# An antibody Fv against ornithine acetyltransferase

The starting design was an antibody Fv modelled against a bacterial bifunctional ornithine acetyltransferase/N-acetylglutamate synthase, possibly a single domain of it.

Target: GATKLISVNVSGAKSISDARKIGKTIVSSNLVKSAIFGEDANFGRIITAIGYSGCEIDPKCTYVQLNQIPVVDKGMAVLFDEQAMSNTLTHEHVTIDVQLGLGNAAATAYGCDLSYDYVRINGSYRT

Starting design: VH: EVQLVESGGGLVQPGGSLRLSCAASGFTSDESFLHWVRQAPGKGLEWVASINLGSGNTYYADSVKGRFTISADTSKNTAYLQMNSLRAEDTAVYYCARAGFDEDDHDRGYWGQGTLVTVSS VL: DIQMTQSPSSLSASVGDRVTITCRASQSSLFDFAWYQQKPGKAPKLLIYSVSILQSGVPSRFSGSRSGTDFTLTISSLQPEDFATYYCQQTDFGYELTFGQGTKVEIK

Binder residues carry the prefix H: (heavy chain) or L: (light chain) and are numbered sequentially along each chain; unprefixed residues belong to the target. All structures and binding effects were computed, with nothing measured experimentally.

Both chains met the target helix running from F43 to S53. H:F33 and H:F101 flanked Y52, L:D32 hydrogen-bonded to T48, and L:F93 lay between the helix and I57, P59 and T62. CDR-H3 also reached S29 to L31, while CDR-L1 covered the loop around M76. Each trial mutated the best design so far, the incumbent, and its mutations were kept only if the result ranked better.

## CDR-H3 and the loops around the helix

Trial 1 made H:H106Y at a CDR-H3 histidine with no lasting target contact. The ranking was essentially unchanged. The tyrosine did not engage the target either, which probably explains why.

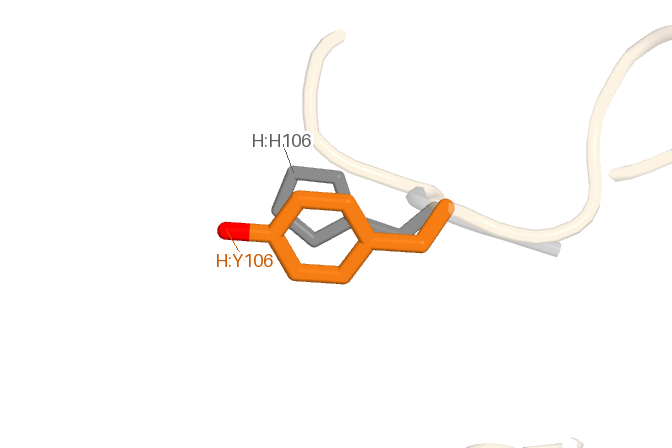
H:H106Y, with the old side chain gray and the new one orange; target residues, blue in other close-ups, are too distant to appear. Here and below, any dashes link polar atoms that lie close in one sampled model; a bond that most other predictions lack is treated as absent in the text.

Trial 2 combined H:F101I + H:E103S + L:G94H. The phenylalanine had rested against S29, T48, A49 and Y52, the glutamate against L31, and the CDR-L3 glycine had grazed T48 and Y52. This design ranked far worse. H:I101 held only Y52, while H:S103 stayed on L31 and L:H94 pressed against T48 and Y52. Isoleucine, branched close to the backbone, may have covered the helix poorly, though the other mutations could share the blame.

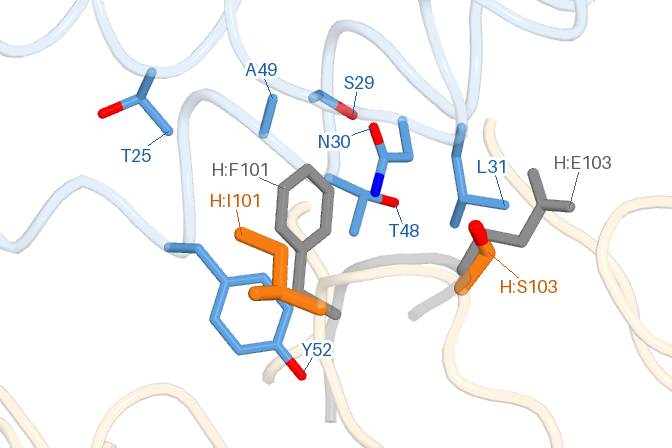
H:F101I + H:E103S beside target S29, L31, T48, A49 and Y52.

Trial 3 introduced H:N52Y + H:F101L + L:L30Y. The CDR-H2 asparagine had only brushed G51, Y52 and G54, the phenylalanine had spanned S29 and the helix, and the CDR-L1 leucine had touched V72, G75 and M76. The combination was predicted to boost binding and became the incumbent.

H:Y52 lay along target Y52, S53 and G54 and hydrogen-bonded to the backbone of target Y52. H:L101 gave up S29 but, unlike isoleucine, retained T48 and A49 as well as Y52. L:Y30 met A77, and neighbouring L:F31 traded F43 for G75 and M76. Filling the space beside the helix end is a plausible reason for the gain, but no mutation was tested alone.

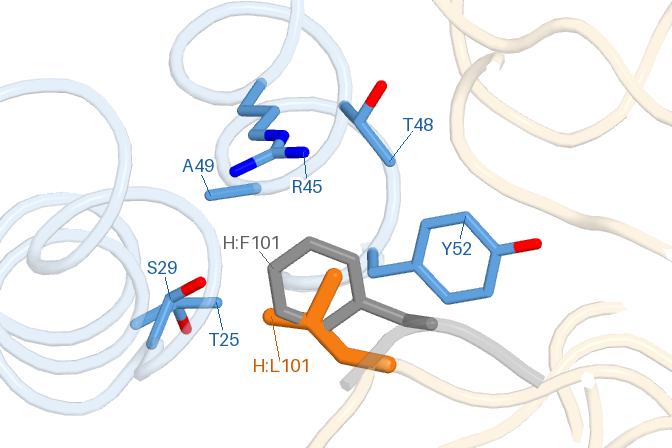
H:F101L with target S29, T48, A49 and Y52.

Trial 4 tested L:S28P + L:I53V + L:G94Y. In the incumbent, the serine shared a backbone hydrogen bond with A77, the isoleucine skimmed L31 and R45, and the glycine hardly reached Y52. Predicted binding was greatly diminished. L:P28 lost the hydrogen bond, L:V53 remained peripheral, and L:Y94 settled on I57 and P59 as L:F93 lost I50 and G51. Proline's rigid backbone, which lacks an amide hydrogen, may have disturbed CDR-L1, and the tyrosine may have crowded L:F93.

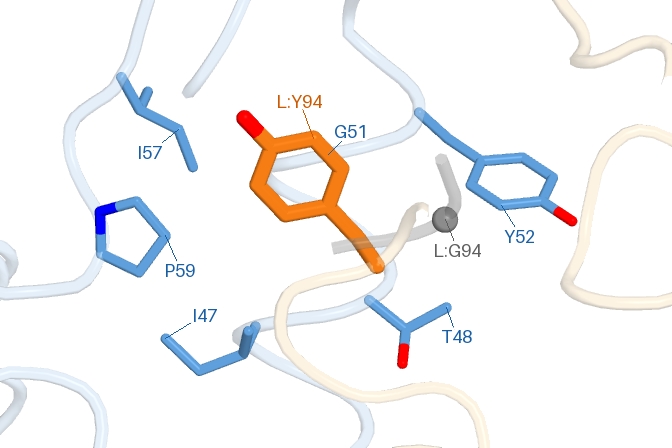
L:G94Y among target I47, G51, Y52, I57 and P59.

## The heavy chain at the helix end

Trial 5 made H:F33W + H:A99L + L:V51T. The CDR-H1 phenylalanine had covered G51 and Y52, while the alanine lightly touched Y52 and the valine N42. The variant ranked worse. H:W33 kept Y52 and swapped packing against G51 for a hydrogen bond to its backbone; neither other new residue held a contact. The larger heavy-chain side chains may have fitted poorly, although the contacts do not settle the cause.

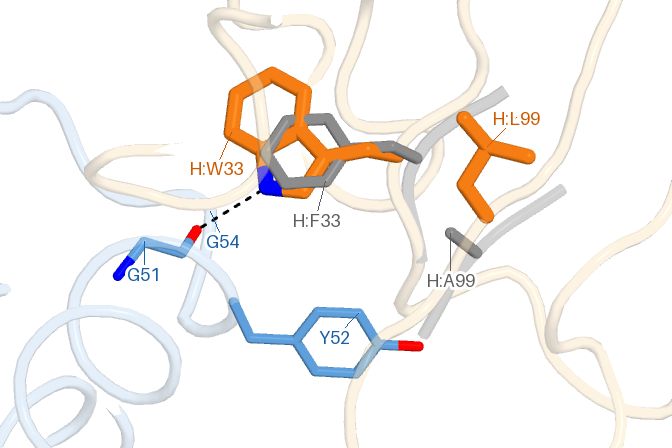
H:F33W + H:A99L near target G51, Y52 and G54.

In trial 6, H:N57I replaced a CDR-H2 asparagine that hydrogen-bonded to the G54 backbone. It ranked about level with the incumbent. Isoleucine leaned on C55 and E56, and that packing perhaps offset the lost bond.

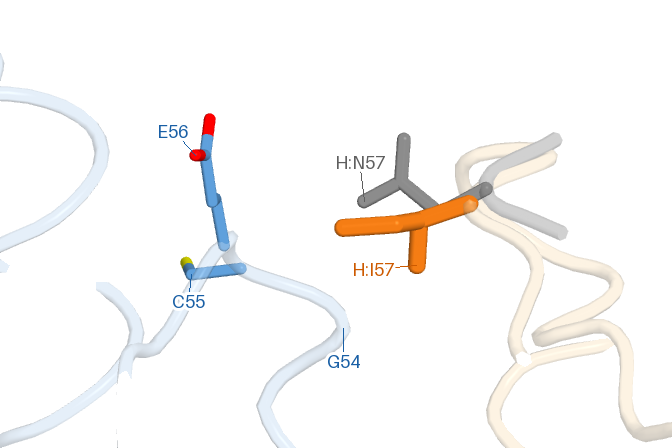
H:N57I alongside target G54, C55 and E56.

Trial 7, H:Y52H, changed the tyrosine lying along target Y52, S53 and G54. Predicted binding hardly moved. Histidine lost S53 but preserved the remaining packing and the hydrogen bond to the backbone of target Y52, suggesting that a smaller polar ring could do the same job.

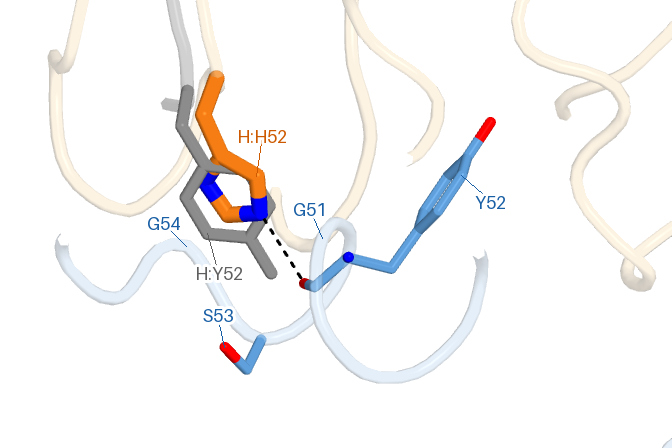
H:Y52H facing target G51, Y52, S53 and G54.

## The light-chain side and the helix face

Trial 8 used L:S50G to remove a CDR-L2 hydroxyl that hydrogen-bonded to R45. The design ranked about the same. Glycine made only glancing contact with R45, so the bond was probably worth little, as is common where water competes.

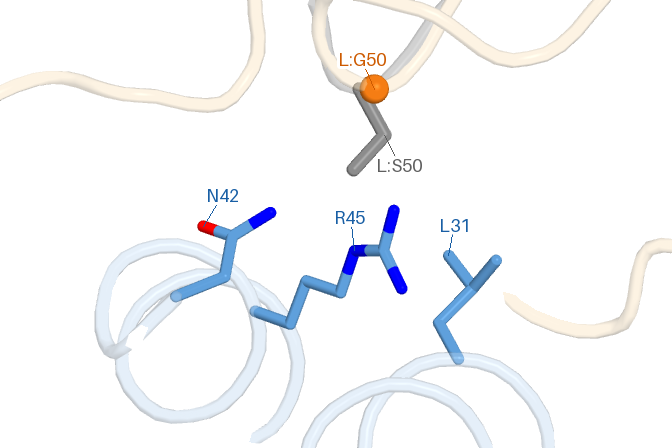
L:S50G near target L31, N42 and R45.

Trial 9 placed L:D92Y in CDR-L3, where the aspartate had no stable target partner. It ranked better and was carried forward. The tyrosine reached P59 and G75 and hydrogen-bonded to the G75 backbone. Elsewhere, the H:A99 backbone regained a hydrogen bond to Y52 and L:Y30 met F43, though some packing was lost, including that of L:F93 with G51. The gain belonged to this mutation alone, probably because its ring covered unused surface while also supplying a polar partner.

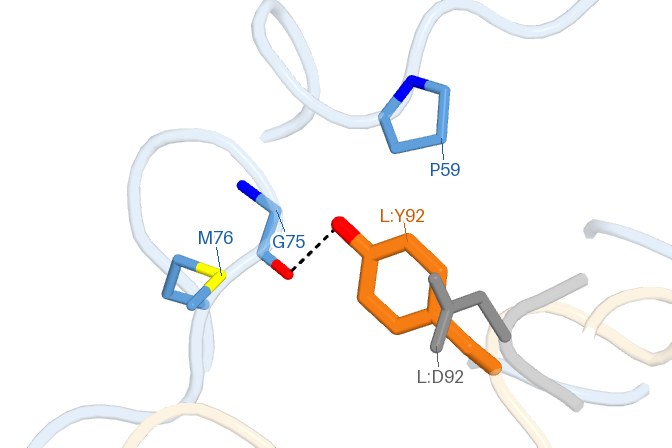
L:D92Y with target P59, G75 and M76.

Trial 10 combined H:L101F + L:Q27P + L:S28F. The leucine had contacted T48, A49 and Y52, the glutamine L79, and the serine M76. No clear change in ranking followed. The restored phenylalanine recovered S29, but both new CDR-L1 residues sat loosely and L:D32 lost its bond to T48. Gains and losses may have cancelled, or each may have been small.

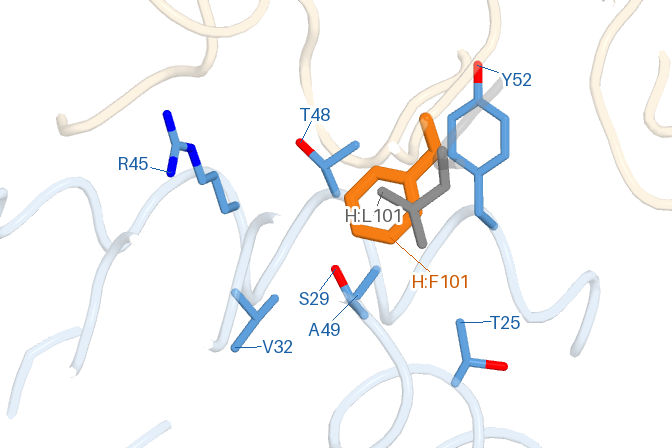
H:L101F beside target S29, T48, A49 and Y52.

Trial 11 made L:S28R + L:D32Q + L:S50M. L:S28 had touched M76, L:D32 had hydrogen-bonded to T48, and L:S50 by now only skirted L31, N42 and R45. The set was predicted to diminish binding. Arginine reached A77 and L79, and methionine lay across L31, R45 and T48, but glutamine did not keep the T48 bond. H:A99 also lost its bond to Y52, and H:L101 left A49. The added bulk may have unsettled the fit along the helix.

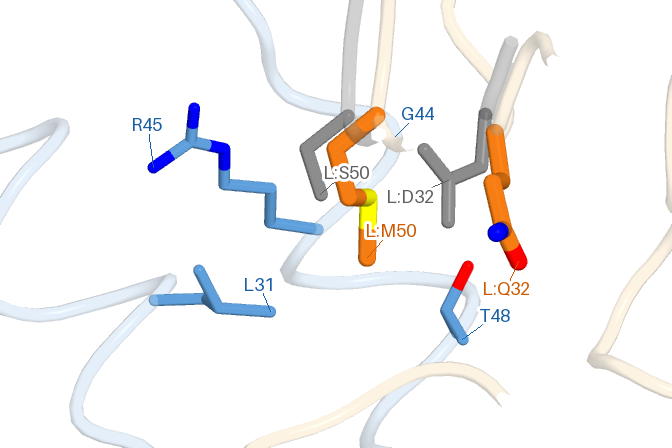
L:S50M + L:D32Q against target L31, G44, R45 and T48.

## Around target Y52 and along CDR-H3

Trial 12 tested H:Y52H + H:G100V + L:Y95I. H:Y52 had engaged target Y52 and G54, while the glycine grazed target Y52 and L:Y95 grazed P59. The result was roughly a tie. Histidine again reproduced the tyrosine's main contacts, valine stayed marginal, and isoleucine found I57. That gain may have been balanced by H:L101 slipping off A49 and Y52.

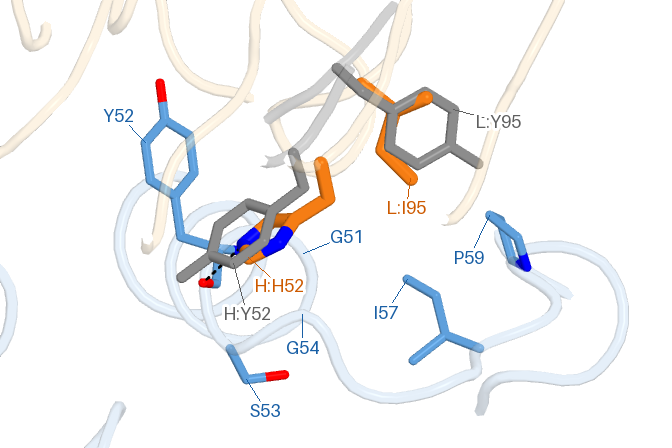
H:Y52H + L:Y95I near target Y52, G54, I57 and P59.

Trial 13, H:F33I, replaced the ring covering G51 and Y52. It ranked worse than the incumbent. Isoleucine made no persistent contact, the Fv shifted, and both H:Y52 and H:A99 lost their hydrogen bonds to target Y52. New bonds formed elsewhere, but the flat ring appeared important for seating the heavy chain.

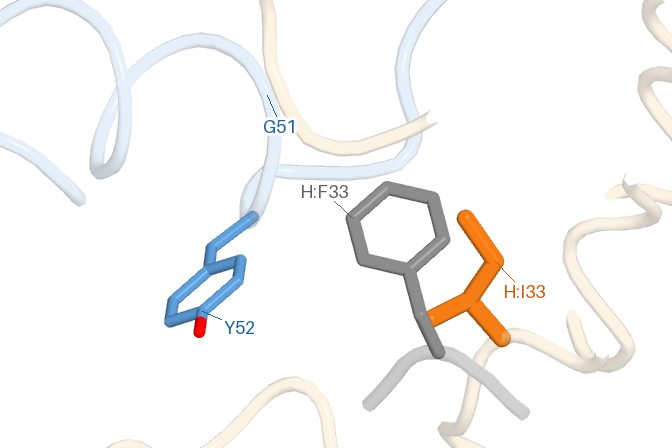
H:F33I opposite target G51 and Y52.

Trial 14 repeated H:H106Y on the newer incumbent, where the histidine still lacked a steady partner. Predicted binding again stayed about the same, consistent with the tyrosine remaining outside the interface.

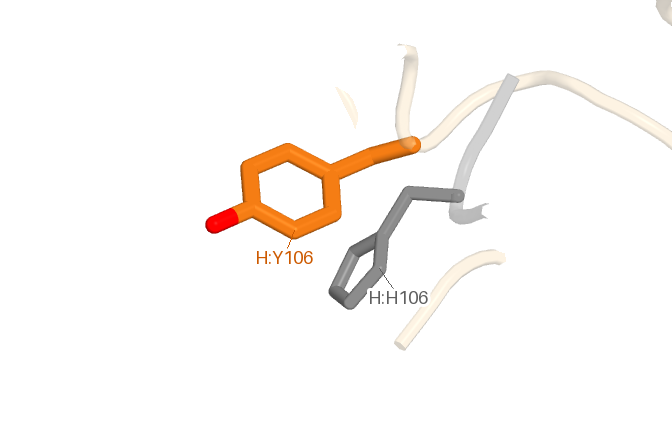
H:H106Y, with no target residue near enough to draw.

## The whole interface

The best design came from trial 9, carried H:N52Y + H:F101L + L:L30Y + L:D92Y, and ranked far better than the start, with a confidently predicted interface.

Final design: VH: EVQLVESGGGLVQPGGSLRLSCAASGFTSDESFLHWVRQAPGKGLEWVASIYLGSGNTYYADSVKGRFTISADTSKNTAYLQMNSLRAEDTAVYYCARAGLDEDDHDRGYWGQGTLVTVSS VL: DIQMTQSPSSLSASVGDRVTITCRASQSSYFDFAWYQQKPGKAPKLLIYSVSILQSGVPSRFSGSRSGTDFTLTISSLQPEDFATYYCQQTYFGYELTFGQGTKVEIK

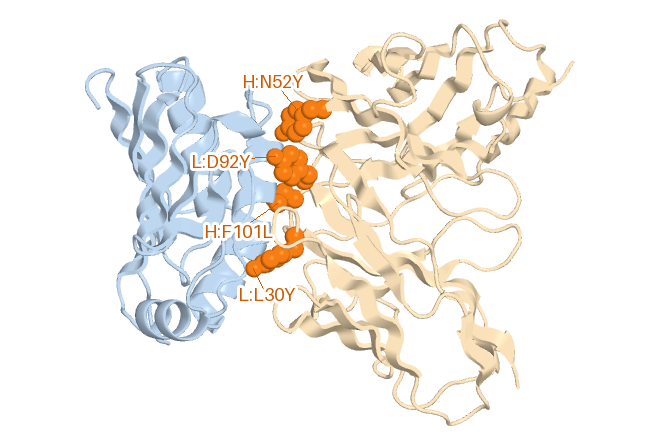
The final complex, with the target pale blue, the binder pale orange and side chains that differ from the start as orange spheres.

The predictions favored rings and nonpolar side chains around the target helix, supported by hydrogen bonds to exposed backbone. Near target Y52, that meant phenylalanine at H:33, tyrosine or histidine at H:52, and leucine or probably phenylalanine at H:101. On the light chain, tyrosine at L:92, bridging P59 and G75, was the clearest individual gain. The best design also used aromatics at L:30, L:31 and L:93 and retained L:D32 against T48, though none was varied alone.

H:57, H:106 and L:50 each tolerated a single substitution without benefit. The predictions argued against removing the ring at H:33 and, less certainly because the mutations came in groups, against isoleucine at H:101, large residues at L:94, and extra bulk at H:33 and H:99 or at L:32 and L:50. New contacts tended to help when they reached unused surface and left the hold on the helix largely intact.